Client: Here is the target, hydroxymethylpyrimidine kinase from Enterobacteriaceae: MKRINALTIAGTDPSGGAGIQADLKTFSALGAYGCSVITALVAQNTRGVQSVYRIEPDFVAAQLDSVFSDVRIDTTKIGMLAETDIVEAVAERLQRYQIQKRGTRHPLCWQKAATRCFHLRRLLRCAVDYCHRFH

And the starting minibinder: GWAVDIFIIDGESAAGVGEDDDPEAVVPLPDLTIDEIREILKRAIEFRKRFPDMTPEEVIRKLAERQ

The two are predicted to dock like this:
């Protein structure tokens, strides 16, 4: 079975319950190799968000280049993006590195899992299990 | 408020919507192109500015519309 390389494109959560922190924990718990691209530095805790430090779109793109040029990414999660120029930077790089065209399958299991998953963690688990199904 | 997550694996996509990082509604979005994902993300930004209190079910219904 090939190692699954997973990418999260999201903001940070220093309290660890959301953002790239939670995503990386989930990837590791599921046996995937986790990568992250940070779109915003967020001062937050379990009570809410106190402040946001914007990451420039060019630096988001630079992080994407570092990851995509070095790691073959099997699954990508894109969290809520704050600005349209960050969306453009992300979309342009996904297209440049052909991220969507890497898979060719439409298994019933993936569609069923996506319809029935109520938590981010369960949806990511279904994505990783799909990639491991022929272990 | 609500947030939208997009998941891409093996050429398939799905959107998850819920409060913070806890999606309450998930819809498969098969055959999405990167251009369509770009437009979904842009619409989500605008919807959140205009309708920050929309329920996740309403958001998913609106974002599931193909363009």
């Amino acid at each position: 079975m090939k190692r699954i390389n997973a990418l999260t494109i999201a903001g940070t959560d220093p309290s660890g319950g959301a953002g790239i922190q939670a995503d990386l924990k989930t990837f590791s718990a599921l046996g995937a190799y986790g990568c992250s691209v940070i779109t915003a530095l967020v001062a937050q805790n379990t009570r809410g968000v106190q402040s946001v430090y914007r990451i420039e779109p060019d630096f988001v793109a630079a992080q994407l280049d570092s990851v995509f040029s070095d790691v073959r990414i099997d699954t990508t999660k894109i969290g809520m993006l704050a600005e349209t120029d960050i969306v453009e930077a992300v979309a342009e790089r996904l297209q440049r590195y052909q991220i969507q065209k890497r898979g060719t399958r439409h298994p019933l299991c993936w569609q069923k899992a996506a319809t029935r998953c109520f938590h981010l963690r369960r949806l990511l688990r279904c994505a990783v299990d799909y990639c491991h199904r022929f272990h | 408020g609500w947030a939208v997550d997009i998941f891409i694996i093996d050429g398939e996509s799905a959107a998850g919507v819920g409060e913070d990082d806890d999606p309450e509604a998930v819809v498969p979005l098969p055959d999405l192109t990167i251009d369509e994902i770009r437009e979904i993300l842009k619409r989500a930004i605008e919807f959140r500015k205009r309708f920050p209190d929309m329920t996740p079910e309403e958001v998913i219904r609106k974002l599931a519309e193909r363009q």

How does it sit?

Consultant: Every structure and binding outcome here is computed, with nothing measured. The binder's first strand pairs with the target's backbone at T76, I78 and M80, while its first helix lies along the target helix spanning T84 to Q95. All changes are in the binder; residues numbered above 67 are the target's. The best design so far is the template.

Client: What do E12L and A14P do?

Consultant: In the second strand, E12 rests on W110 and A14 grazes it. The variant scores far below the start. The binder shifts, L12 brushes Q111, and P14 makes a backbone hydrogen bond to H119. Proline may distort the strand, though either change could be responsible.

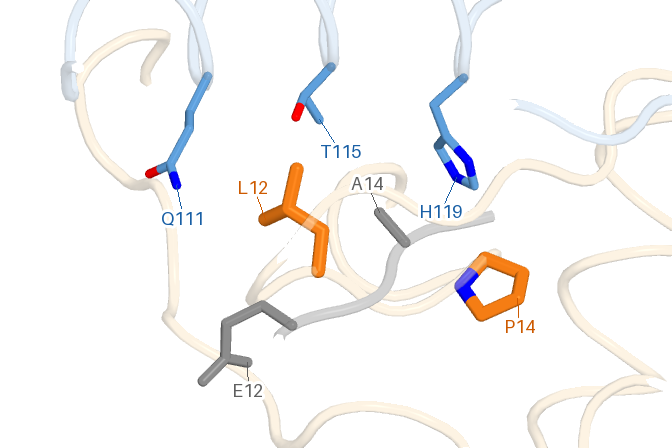
E12L and A14P near target Q111, T115 and H119, with old side chains gray, new ones orange and target residues blue. Throughout, dashed lines are the polar contacts of just the one model drawn; a bond that most other predictions lack is treated as absent in the text.

Client: And P28F?

Consultant: P28, in the third strand, touches A114. This variant is superior by the score and becomes the template. F28 keeps A114 and also reaches L123, so its ring probably covers more hydrophobic surface.

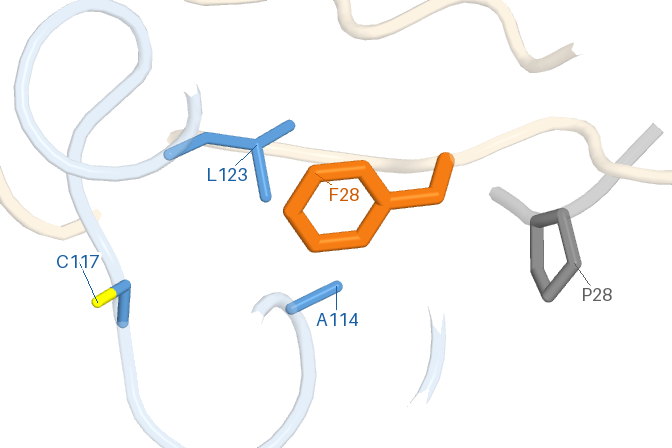
P28F beside target A114, C117 and L123.

Client: What about F7H with I9V?

Consultant: In the first strand, F7 contacts K77, L120, L123 and L124, and I9 contacts W110, A127 and C131. The pair scores above the template and is kept. H7 trades L120 for W110, V9 meets T75, L108, W110 and Y130, and binder D10 hydrogen-bonds to Y130. Smaller side chains may seat the strand better.

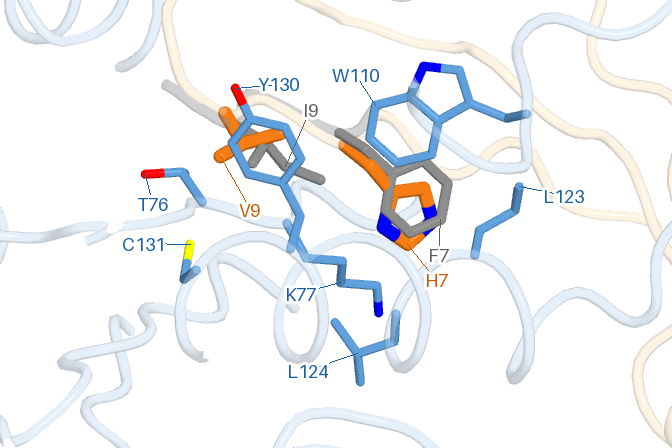
F7H and I9V among target K77, W110, L123, L124 and Y130.

Client: V17I, A25G and I45V?

Consultant: Strand residue V17 grazes L120, loop residue A25 touches L120 and pairs with F118's backbone, and helical I45 covers L81 through T84. The score is about level, so the template stays. I17 still grazes L120, G25 keeps the backbone bond, and V45 loses only L81, suggesting these trims spare what matters.

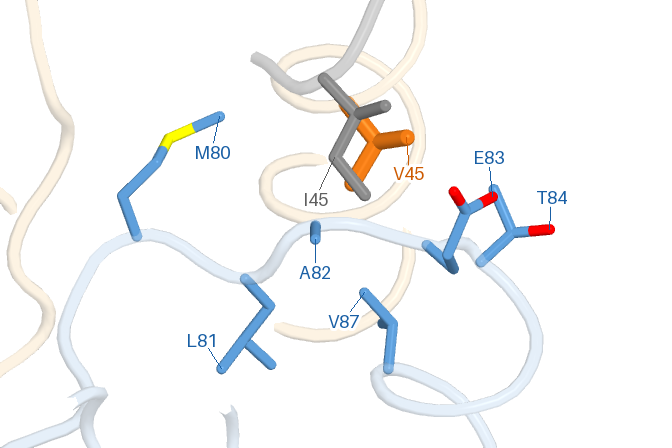
I45V against target M80 through T84 and V87.

Client: What happens with W2P?

Consultant: W2, early in the first strand, only brushes M80. The variant is far inferior by the score, with no reliable placement on the target. That small contact hardly explains it; proline, lacking a backbone NH, may disrupt the strand.

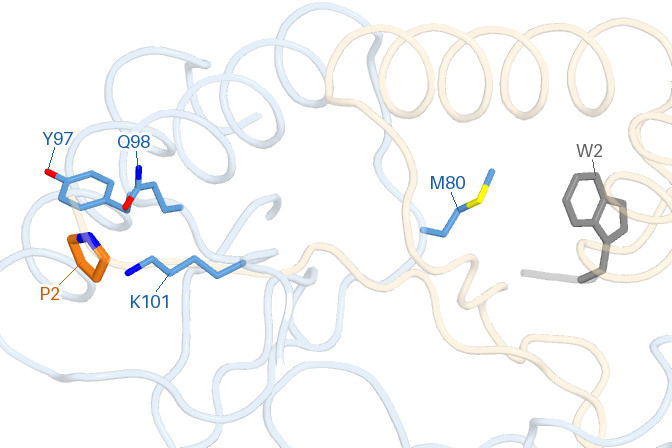
W2P overlaid on the earlier pose, with target M80, Y97, Q98 and K101.

Client: And A25V?

Consultant: A25 has that backbone bond to F118 and contact with L120. Valine scores far below the template. The binder moves, and V25 merely skims F118. Since glycine is tolerated, this loop probably has trouble accommodating a branched side chain.

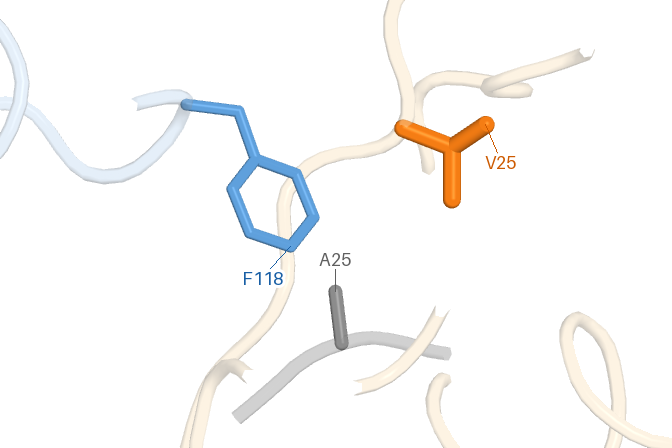
A25V next to target F118.

Client: How about G11T, S13P and V27K?

Consultant: Loop residue G11 pairs with K101's backbone; on the strands, S13 hydrogen-bonds to Q100 and V27 grazes R116. The result is far inferior by the score, and no dependable pose emerges. Losing a flexible glycine and adding proline nearby could upset the turn.

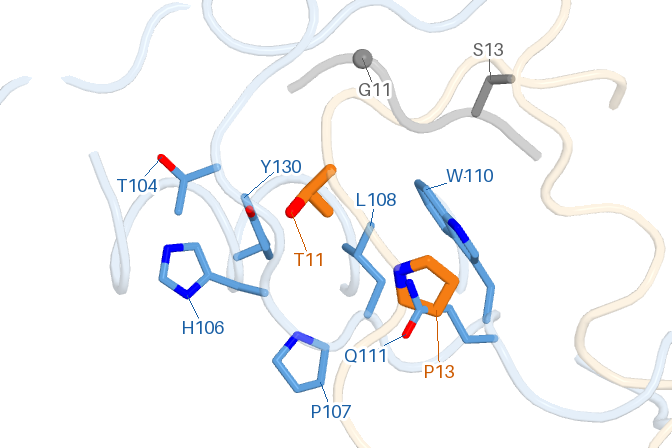
G11T and S13P overlaid on the earlier pose, near target T104, W110 and Q111.

Client: D5E, I34H and I37V?

Consultant: First-strand D5 forms a salt bridge with K77. In the helix, I34 nestles among A91, L94, Q95 and Q100, and I37 skims I78. This variant scores far below the template and cannot be placed confidently. Polar histidine may suit I34's greasy site poorly, but its effect isn't isolated.

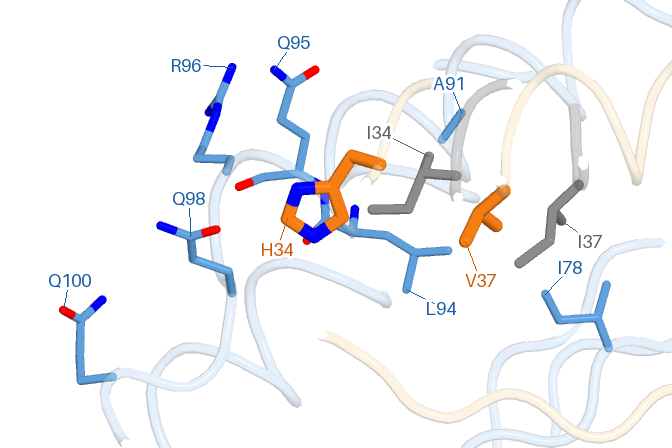
I34H and I37V facing target I78, A91, L94, Q95 and Q100.

Client: What of K42L with A44S?

Consultant: On the same helix, K42 lies against T84 and V87 and salt-bridges E88, while A44 touches M80. By the score, the pair is far inferior, and its placement is uncertain. Leucine cannot pair with E88's charge, and serine brings polarity beside methionine; either might matter.

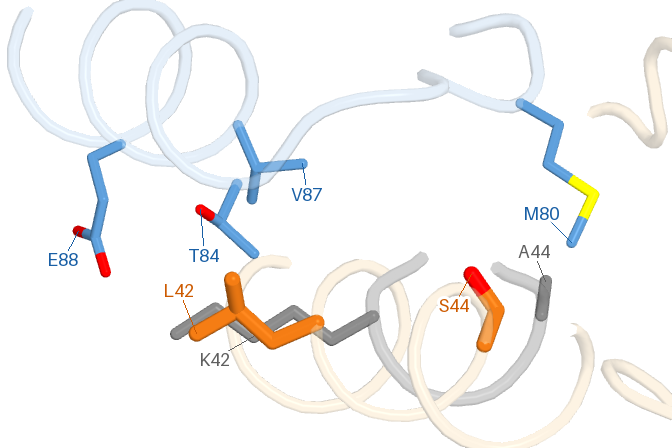
K42L and A44S with target M80, T84, V87 and E88.

Client: And G16N?

Consultant: G16, in the second strand, lightly touches L120 and L123. Asparagine scores below the template. It finds no lasting contact, and binder H7 loses W110. A polar amide probably fits poorly beside those leucines.

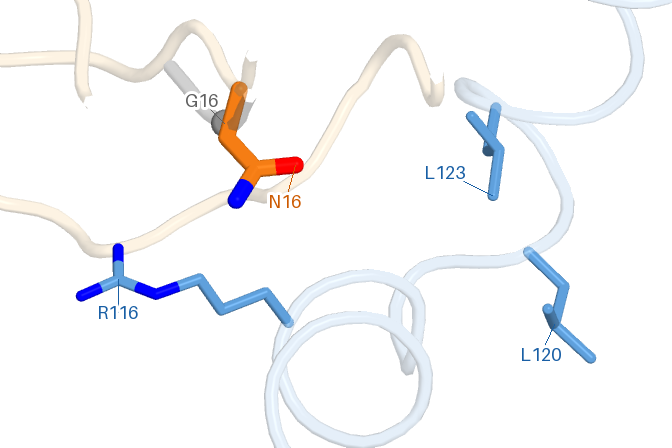
G16N near target R116, L120 and L123.

Client: A14Q and K42I?

Consultant: A14 now rests on W110, and K42 bridges to E88. This pair is inferior by the score. The pose shifts, Q14 leaves W110, and I42 keeps only T84 and V87. The salt bridges to both E88 and K77 disappear, which plausibly contributes.

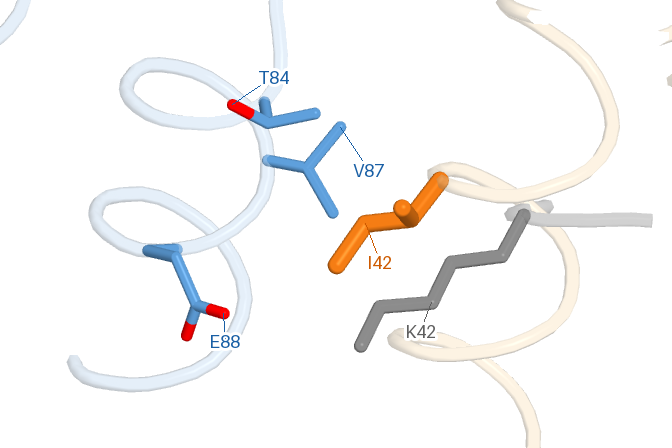
K42I beside target T84, V87 and E88.

Client: What do I6M and H7V do?

Consultant: I6 meets I78 through both backbone and side chain; H7 contacts K77, W110, L123 and L124. The variant scores far below the template. In a shifted pose, M6 touches I78 without the backbone bond and V7 retains only K77, apparently loosening the central strand.

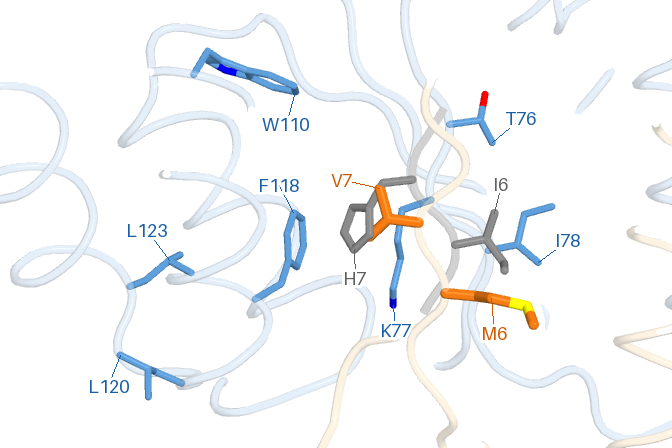
I6M and H7V among target K77, I78, W110 and L123.

Client: How about D5E, S13A and K62R?

Consultant: D5 bridges to K77, S13 bonds to Q100, and second-helix K62 has no stable target contact. The trio is superior by the score and becomes the template. E5 keeps the bridge and reaches L120, A13 grazes Q100 and Q111, and R62 stays clear. Glutamate's extra length may help, though credit can't be divided.

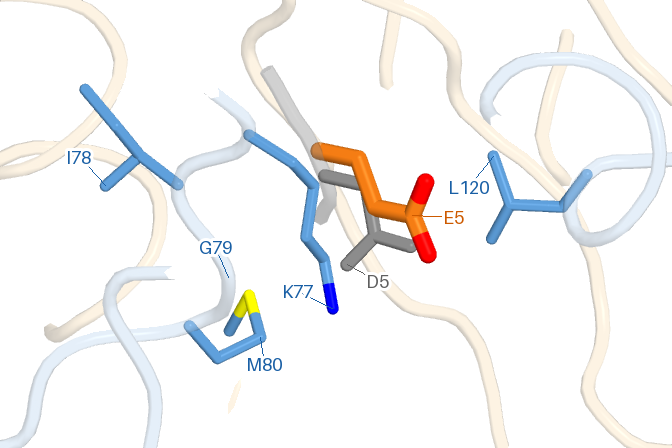
D5E with target K77, M80 and L120.

Client: And V59A?

Consultant: V59, also in the second helix, makes no lasting target contact. The variant scores about the same and isn't kept. Alanine makes none either, presumably explaining the tie.

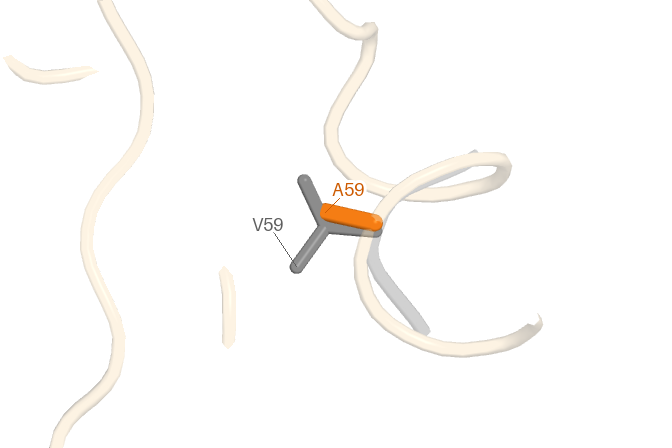
V59A, with no target residue close enough to draw.

Client: D10E with I37F?

Consultant: Loop residue D10 hydrogen-bonds to Y130 and H135, while I37 brushes Q100. Together they score below the template. F37 gains L94; E10 keeps its H135 bond but loses the one to Y130 and pairs with D74's backbone. Repulsion between those two acids may outweigh the gains.

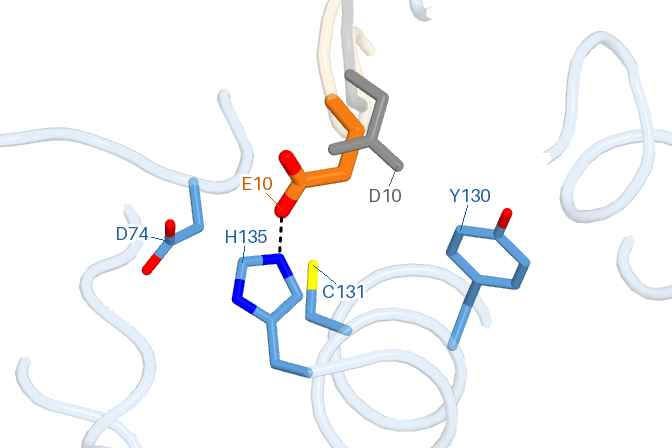
D10E near target D74, Y130 and H135.

Client: What about W2P, A15L and F28P?

Consultant: W2 rests on M80, second-strand A15 has no steady partner, and F28 spans W110, Q111, A114, T115 and L123. The combination is far inferior by the score. None of the new residues holds a target contact. Both prolines fare worse in single comparisons, so L15 needn't be responsible.

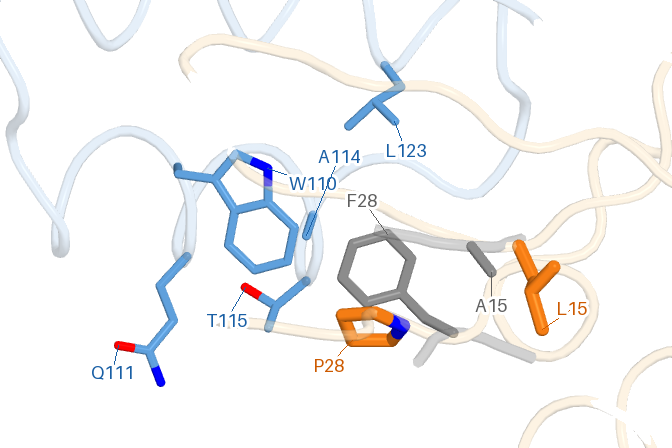
F28P and A15L with target W110, Q111, A114, T115 and L123.

Client: I8V, D10E and L32Q?

Consultant: First-strand I8 pairs with T76 and contacts L94, I99 and Q100. D10 bonds to Y130 and H135, and loop residue L32 has a backbone bond to Q100. The variant scores far below the template. V8 bonds to T75 and T76 but loses its packing, E10 makes only glancing contacts, and Q32 disengages. These losses probably add up.

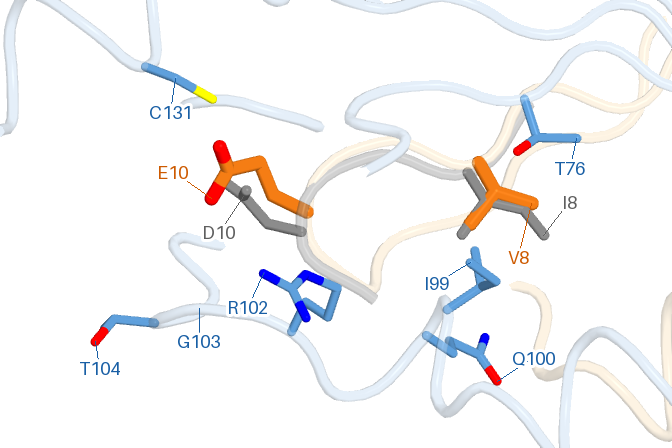
I8V and D10E near target T76, I99, Q100 and R102.

Client: And I8L, G16L and F28L?

Consultant: I8 touches L94, I99 and Q100, G16 skims L120 and L123, and F28 covers the patch around A114. The score is essentially unchanged, and the template stands. L8 lies against T76 and I78, L16 meets L123, and L28 keeps only W110. New hydrophobic packing may offset the lost ring.

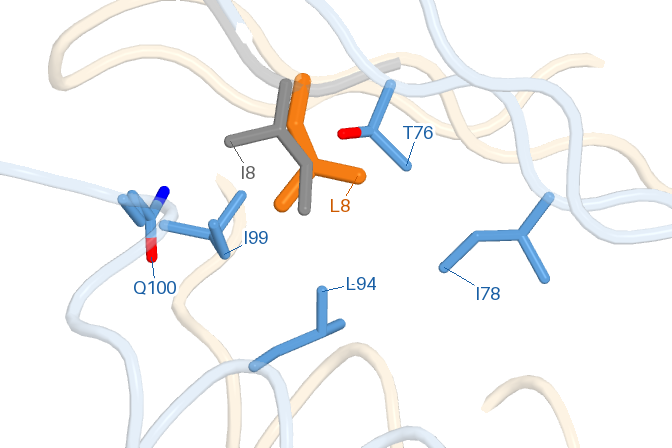
I8L among target T76, I78, L94, I99 and Q100.

Client: What of E12D and A44E?

Consultant: E12 has a backbone hydrogen bond with W110, and A44 sits against M80. This variant is far inferior by the score, with no trustworthy pose. A charge beside M80 could be costly, as could aspartate's poor fit to strands.

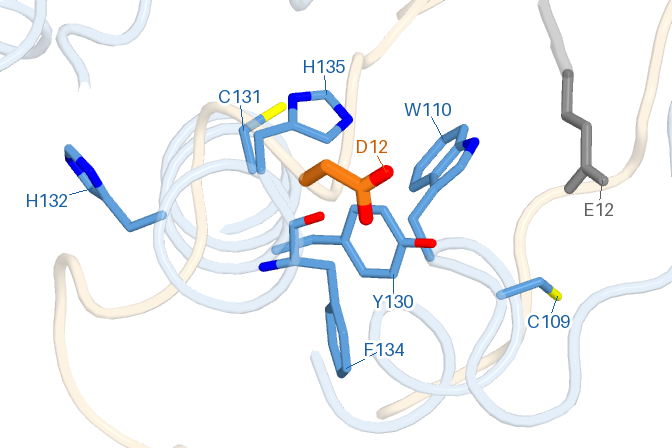
E12D overlaid on the earlier pose, near target C109, W110 and Y130.

Client: Which design comes out best?

Consultant: The one carrying D5E, F7H, I9V, S13A, P28F and K62R. It scores far above the start, with a confident predicted interface: GWAVEIHIVDGEAAAGVGEDDDPEAVVFLPDLTIDEIREILKRAIEFRKRFPDMTPEEVIRRLAERQ

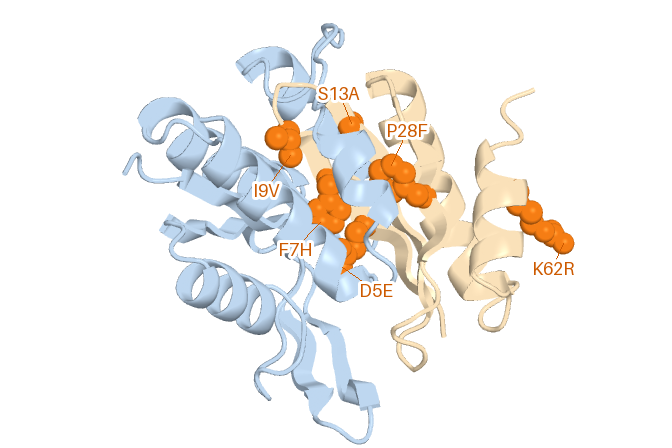
The final complex, with the target pale blue, the binder pale orange and changed side chains as orange spheres.

Client: So what does this target want?

Consultant: The predictions favor a strand whose hydrophobic I6 and I8 pair with target I78 and T76, with an acid at binder position 5 for K77. They favor H7 and V9 together beside W110, short D10 for Y130 and H135, and a large hydrophobic residue at 28, with phenylalanine best supported.

Along the binder's helix, they favor nonpolar side chains at 34, 41 and 45, small A44 against M80, and positive R38 and K42 facing E88. They disfavor proline in the strands, valine at 25 and asparagine at 16. Polar replacements at 34 or 44 and loss of the charge at 42 also look unfavorable, though that evidence comes only from combined changes.